User: The target is a YCII-related domain-containing protein from a Candidatus Dojkabacteria bacterium.

Target sequence: MKKFLLLTIGFEQPTDEIMAEWMKWFESIQEQIVQQVGLQNGKLVLREGVSDLKMDADALTGYLVITAKDMDEALEIAKKCPMITSTKVYEMMENE

Starting nanobody, numbered sequentially along its chain: EVQLVESGGGLVQAGGSLRLSCVASGITVSKSWMAWYRQPPGNERDWVATIYRIPFGYADSVKGRFTVSRDNAKNTLYLQMNSLEPEDTATYYCWDYQNDIWGQGTLVTVSS

Predicted starting complex, target first:
Amino acid sequence: MKKFLLLTIGFEQPTDEIMAEWMKWFESIQEQIVQQVGLQNGKLVLREGVSDLKMDADALTGYLVITAKDMDEALEIAKKCPMITSTKVYEMMENE
Amino acid sequence: EVQLVESGGGLVQAGGSLRLSCVASGITVSKSWMAWYRQPPGNERDWVATIYRIPFGYADSVKGRFTVSRDNAKNTLYLQMNSLEPEDTATYYCWDYQNDIWGQGTLVTVSS
Repeated sequence: MKKFLLLTIGFEQPTDEIMAEWMKWFESIQEQIVQQVGLQNGKLVLREGVSDLKMDADALTGYLVITAKDMDEALEIAKKCPMITSTKVYEMMENE
Repeated sequence: EVQLVESGGGLVQAGGSLRLSCVASGITVSKSWMAWYRQPPGNERDWVATIYRIPFGYADSVKGRFTVSRDNAKNTLYLQMNSLEPEDTATYYCWDYQNDIWGQGTLVTVSS
């Protein structure tokens, strides 16, 4: 089993329907979740300065670390996510 | 079984800050859809903020002033309220979506 990082992109005011869809998705993959963290108060650091990251349609709102057999399985999981805008999927390099 | 207990409310002058706590038992806060709502005197409950595994959300009226967070070791949800305004006066409730359980609420009064 390999580990994959899923980055959740997008932010909108929650509705009952969206909350229910997210709960169903998390329940369906709960045994594959290694870590899950919500993100807030983001900053963008550039050589010329620092600015605030907005909580909007492009916002990185959280991440998951999941186990999957391969990238194909990780993508099947990500496709079922009731994502606001998008989900970025990366295979994690193993470090000791 | 499931219980939510809010605390931290009180009287504060406009411009001040308060931190509310919601201690949970019978659920795991880090795996639950939890929200803060508030009920101004004589009005309906209004959504304030939501925290779940992913994502977060805030009502437009509190963005930039309120922050939701949690302490997983204490199974506690927090609401940090800064730059309080008289319009923030309300009873604040935490809510567990899955079980439809509310706390008893904690009163916040912001004086001008």

Reply: Every structure and effect on binding here is a computed prediction, plausible perhaps, but not measured.

User: What does I54M, in the binder's CDR2, do in the first round?

Reply: It is expected to make little difference. Ile54 nestles among the target's Thr8, Trp22, Phe26, Gln36, Gly62, Tyr63 and Leu64. The more flexible methionine keeps only Thr8, Gln36 and Gly62, and the binder's Tyr97 leaves target Met23. The contacts don't explain why these losses are tolerated. The starting design remains the parent sequence.

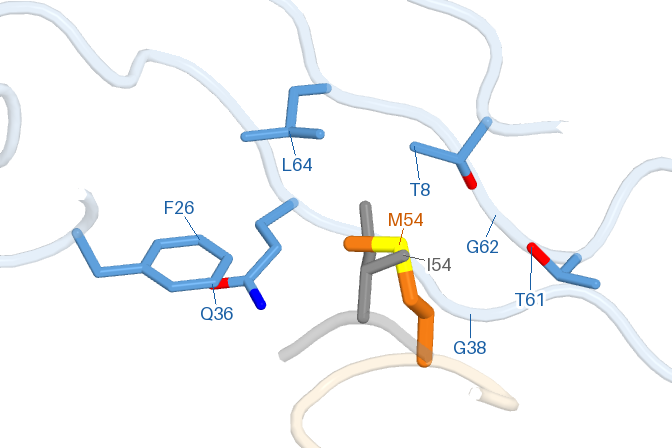
I54M, with the old side chain gray, the new one orange, and target residues including Thr8, Phe26 and Gln36 blue. These views use one predicted model apiece and draw its polar contacts as dashes; the text follows the consensus of the predictions, so the two can differ.

User: And R53T, next door?

Reply: This swap is expected to hurt. Arg53 lies against the target's Phe26 and Gln36 and makes a backbone hydrogen bond to Gly38. With threonine, the binder cannot be placed reliably, perhaps because a short, branched side chain cannot cover the same surface. Arg53 stays.

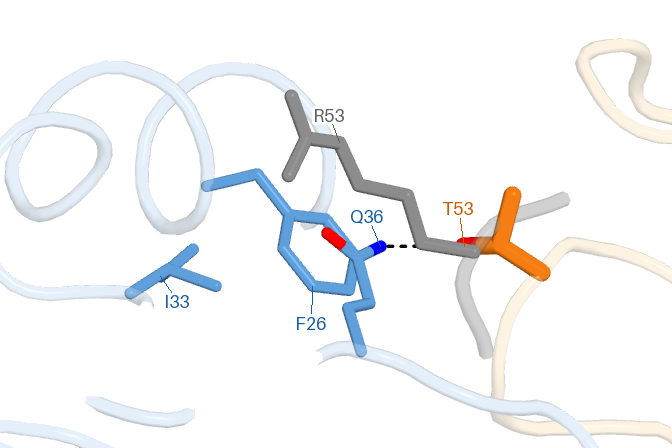
R53T beside target Phe26, Ile33 and Gln36.

User: What about P55G in the same loop?

Reply: Predicted binding is about the same. Pro55 touches target Trp22, whereas glycine has no consistent contact. The binder's Phe56 picks up target Thr61, which may compensate. Proline's rigidity seems dispensable, but the swap is not kept.

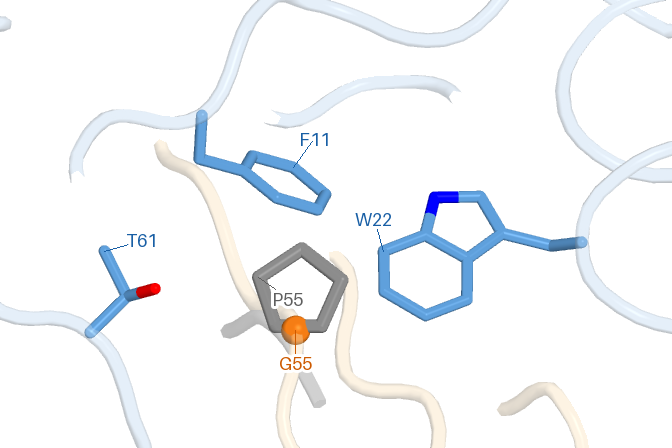
P55G with target Phe11, Trp22 and Thr61.

User: How does a charged side chain fare, with I54R?

Reply: No real change is expected. Arginine gives up isoleucine's contacts, including the target's aromatic Trp22 and Phe26, and rests on Gly38 and Thr61 instead. Its long side chain may simply find another acceptable fit. The parent sequence keeps Ile54.

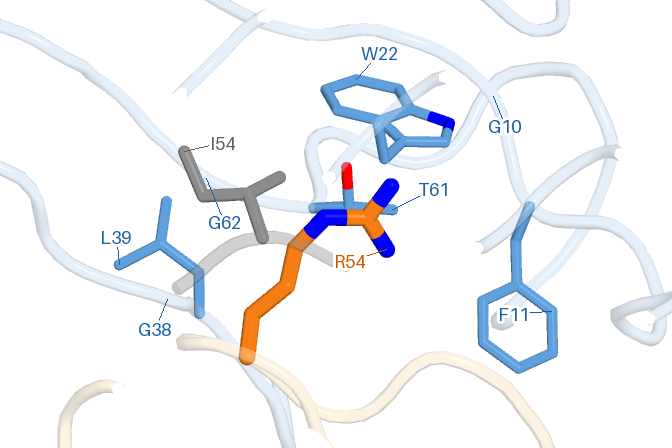
I54R among target residues including Trp22, Gly38 and Thr61.

User: What happens with Y52W, also in CDR2?

Reply: It is expected to hurt. Tyr52 sits against Trp22, Met23 and Phe26 on a target helix, while the tryptophan variant has no dependable bound arrangement. The larger ring may not fit this hydrophobic patch. Tyrosine is retained.

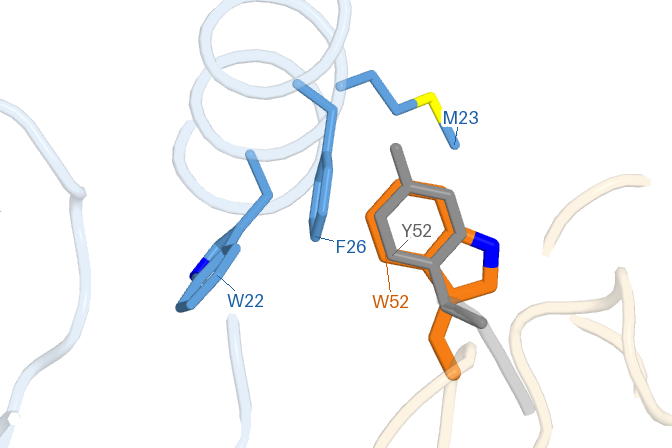
Y52W facing target Trp22, Met23 and Phe26.

User: And Q98S, over in CDR3?

Reply: The expected effect is neutral. Gln98 leans on target Met23, which the shorter serine only grazes. That suggests this contact contributes little, and the parent sequence is unchanged.

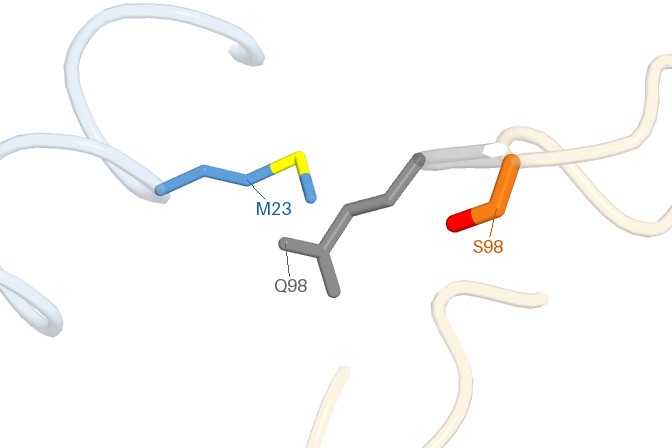
Q98S next to target Met23.

User: Back in CDR2, what does I54K do?

Reply: Lysine is expected to hurt, so it is dropped. Isoleucine's fit between the target's helix and strands gives way to an uncertain placement of the binder. Burying a charge can be costly, but arginine is tolerated here, so charge alone cannot explain the result.

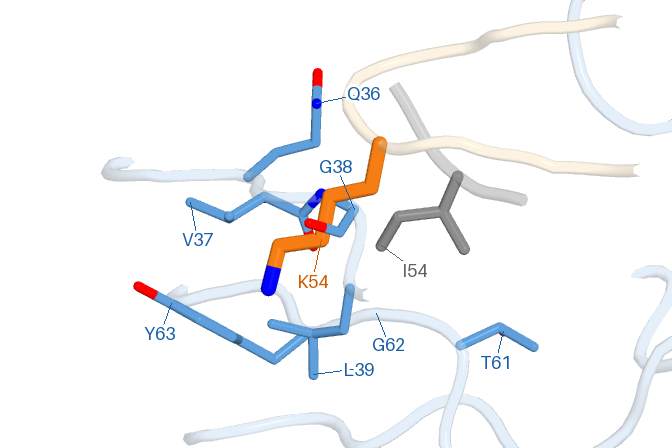
I54K laid onto the earlier design's pose, near target Gln36, Gly38 and Thr61.

User: How about Y97R in CDR3?

Reply: That swap is expected to help. Tyr97 contacts the target's Met19 and Met23. Arginine keeps Met19 and forms a salt bridge with Asp16, while the binder's framework Trp47 loses target Pro14. Pairing with the acidic side chain probably outweighs the lost packing. Y97R enters the parent sequence.

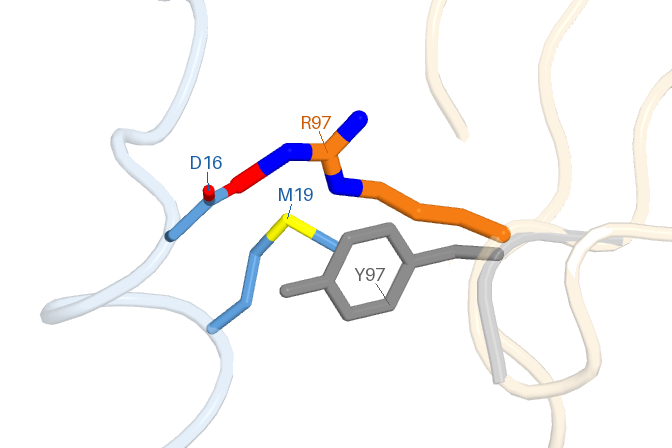
Y97R with target Asp16 and Met19, the old binder laid onto the new pose.

User: What does T50K in CDR2 do on that background?

Reply: It is expected to help as well. Thr50 touches only target Pro14. Lysine retains that contact, hydrogen-bonds to the Pro14 backbone, reaches Met19 and forms a salt bridge with Asp16.

Elsewhere, binder Trp33 trades target Pro14 and Trp22 for Asp16 and Ala20, binder Pro55 gains target Met19, and binder Arg53 loses a backbone hydrogen bond to target Gln36. Lysine's longer reach plausibly matters, though this round cannot separate packing from charge. T50K is carried forward.

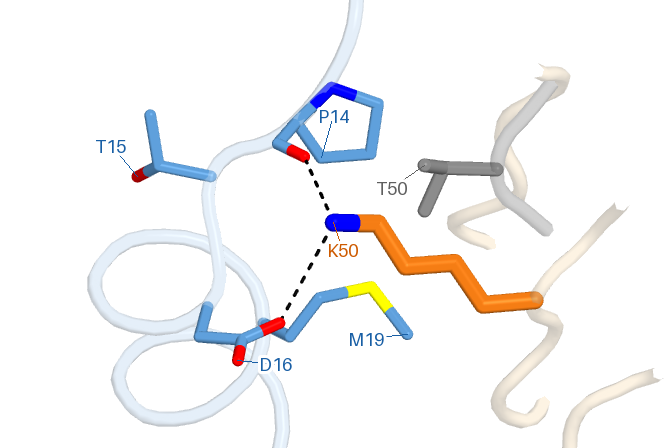
T50K alongside target Pro14, Thr15, Asp16 and Met19.

User: And P55L, further along CDR2?

Reply: Leucine is expected to help. It meets the same target residues as proline, Met19 and Trp22, but may fill that greasy patch more snugly or let the loop settle differently. Binder Tyr52 gains target Met19, and binder Arg53 hydrogen-bonds to target Gln30. Binder Ile54 gains target Thr8 while leaving Gly62 and Leu64. The parent sequence now carries T50K/P55L/Y97R.

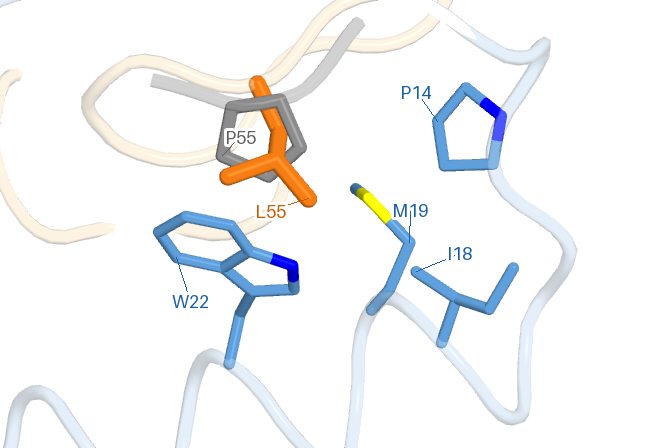
P55L with target Pro14, Ile18, Met19 and Trp22.

User: What comes of Y58D, at the end of CDR2?

Reply: Binding is expected to hold steady. Tyr58 makes a backbone hydrogen bond with target Gln13 and another hydrogen bond with Gln40. Aspartate keeps the backbone bond and exchanges the Gln40 bond for one to Gln13, while binder Phe56 slips off Gln40. It looks like an even trade, and Tyr58 stays.

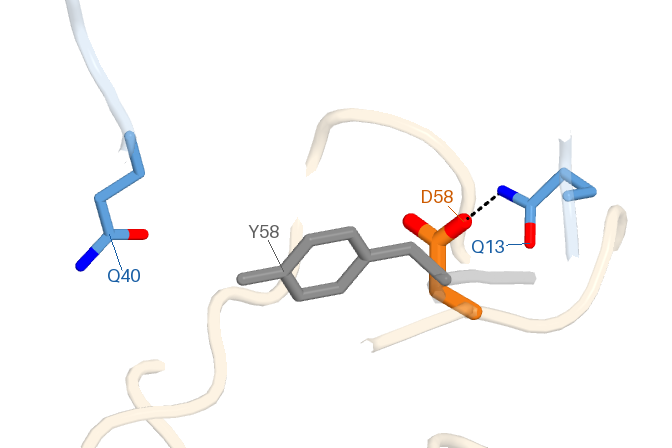
Y58D with target Gln13 and Gln40.

User: How does R53I fare in that loop?

Reply: It is expected to hurt and is not adopted. Isoleucine still rests on the target's Phe26 and Gln36 but cannot make arginine's hydrogen bonds to Gln30 and Gln36. Target Gln36 also loses its backbone hydrogen bond with binder Ser30 and its contact with binder Ile54, and binder Tyr58 loses its bond to target Gln40. Together with threonine, this suggests the position needs both length and a polar tip.

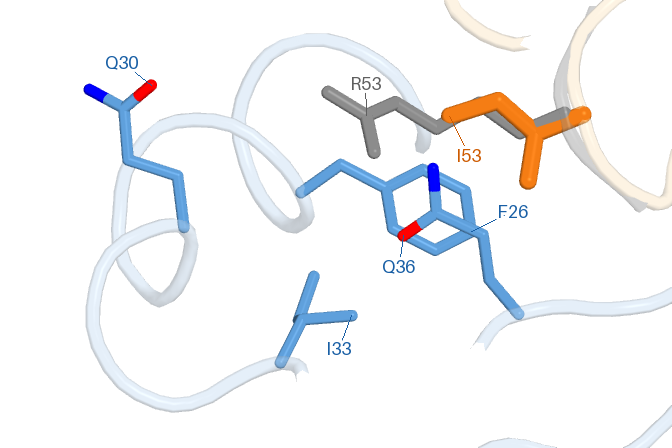
R53I near target Phe26, Gln30, Ile33 and Gln36.

User: What about G57Y, also in CDR2?

Reply: This one is expected to hurt. Gly57 only brushes the target's Gln13 and Pro14. Tyrosine presses against both and against Met19, but binder Lys50 loses its packing and hydrogen bond with target Pro14 and its salt bridge with Asp16. The ring seems to crowd an occupied space, so glycine remains.

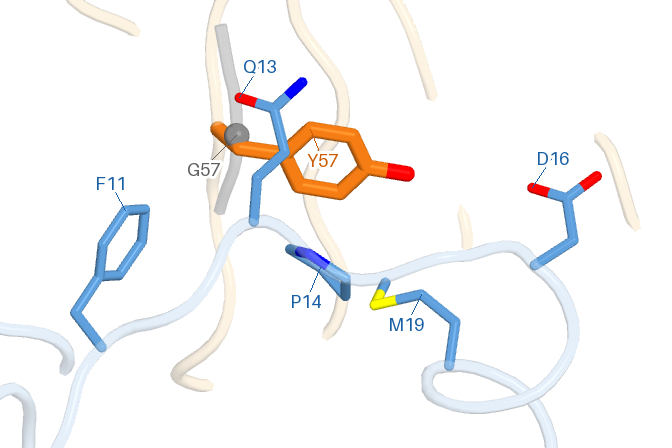
G57Y among target residues including Gln13, Pro14, Asp16 and Met19.

User: And changing that CDR2 lysine itself, with K50I?

Reply: Little change is expected. Isoleucine gives up the interactions with target Pro14 and Asp16, keeping only Met19. Reaching Met19, which the original threonine does not do, may therefore matter more than charge here. This also suggests that lost lysine contacts alone do not explain G57Y. The parent sequence keeps Lys50.

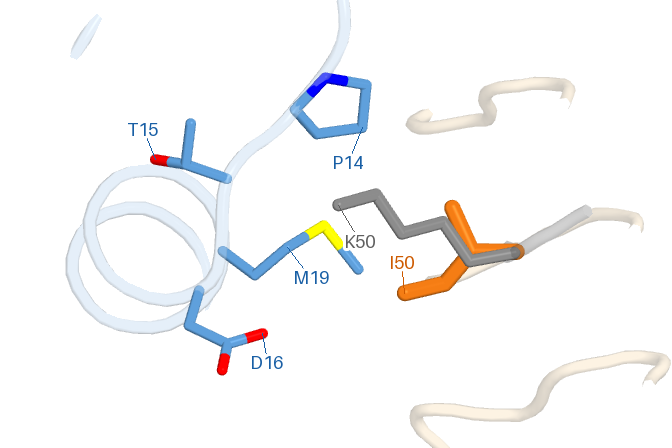
K50I beside target Pro14, Thr15, Asp16 and Met19.

User: What does L55F do in the same loop?

Reply: Phenylalanine is expected to hurt. Leu55 lies on the target's Met19 and Trp22, whereas the ring shifts to Trp22 and Phe26. Binder Ile54 loses target Trp22 and gains Leu64. Since glycine is tolerated in an earlier round, excess bulk disturbing the loop seems a likelier cause than a missing contact alone. Leucine stays.

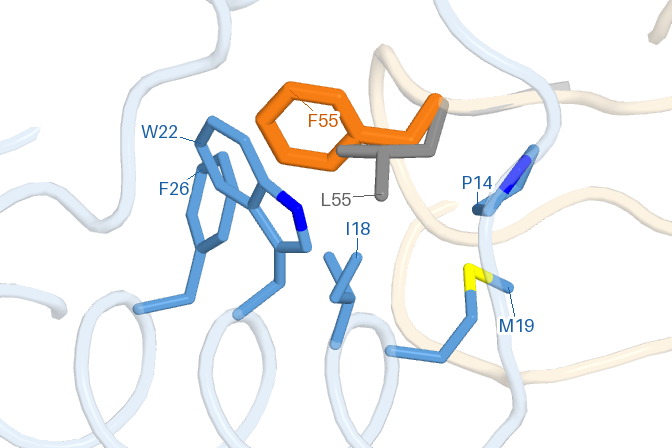
L55F with target residues including Met19, Trp22 and Phe26.

User: And the same ring one position earlier, I54F?

Reply: It is expected to leave binding much as it is. Phenylalanine keeps isoleucine's contacts with the target's Thr8, Trp22, Phe26, Gln36 and Gly38, but not Val37. Hydrogen bonds from binder Ser30 to target Gln36 and from binder Arg53 to target Gln30 disappear, as does binder Phe56's contact with target Gln40. The ring's larger surface may offset those losses. Ile54 is retained.

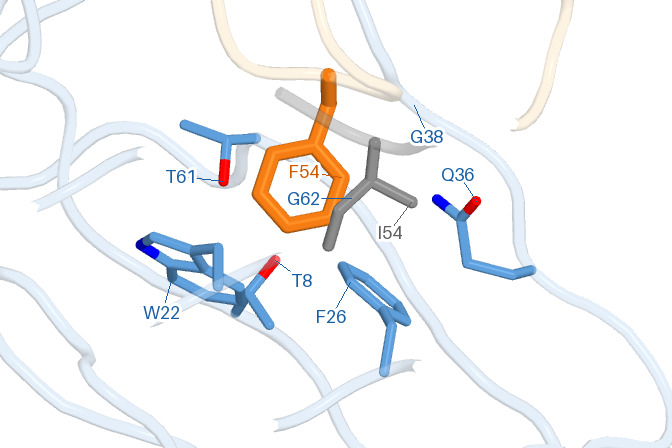
I54F among target residues including Thr8, Trp22, Phe26 and Gln36.

User: Which design comes out best overall?

Reply: T50K/P55L/Y97R is predicted to bind far better than the starting nanobody, and its interface is modelled with confidence.

Final sequence: EVQLVESGGGLVQAGGSLRLSCVASGITVSKSWMAWYRQPPGNERDWVAKIYRILFGYADSVKGRFTVSRDNAKNTLYLQMNSLEPEDTATYYCWDRQNDIWGQGTLVTVSS

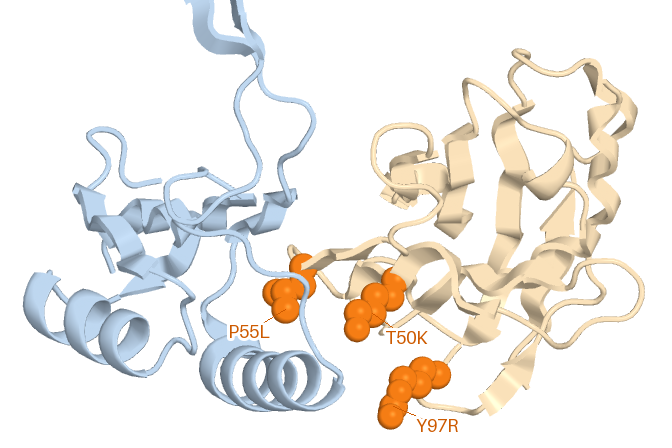
The whole final complex, with the target pale blue, the binder pale orange and the T50K/P55L/Y97R side chains as orange spheres.

User: So what does this target want from a binder?

Reply: The predictions favor well-sized hydrophobic side chains over the target helix bearing Met19, Trp22, Met23 and Phe26. The binder's Trp33, Tyr52, Ile54 and Leu55 provide that cover, while its Phe56 lies against target Phe11, Leu39, Gln40 and Met55.

Around this core, they favor binder Arg97 pairing with target Asp16, and binder Arg53 hydrogen-bonding to target Gln30 and Gln36. Binder position 50 appears to need a side chain that reaches target Met19, with lysine and isoleucine doing about equally well. Position 54 accepts methionine, phenylalanine or arginine without gain, just as 58 accepts aspartate and 98 serine.

In the binder, the predictions argue against lysine at 54, short branched residues at 53, and extra aromatic bulk in the form of tryptophan at 52, phenylalanine at 55 or tyrosine in place of Gly57.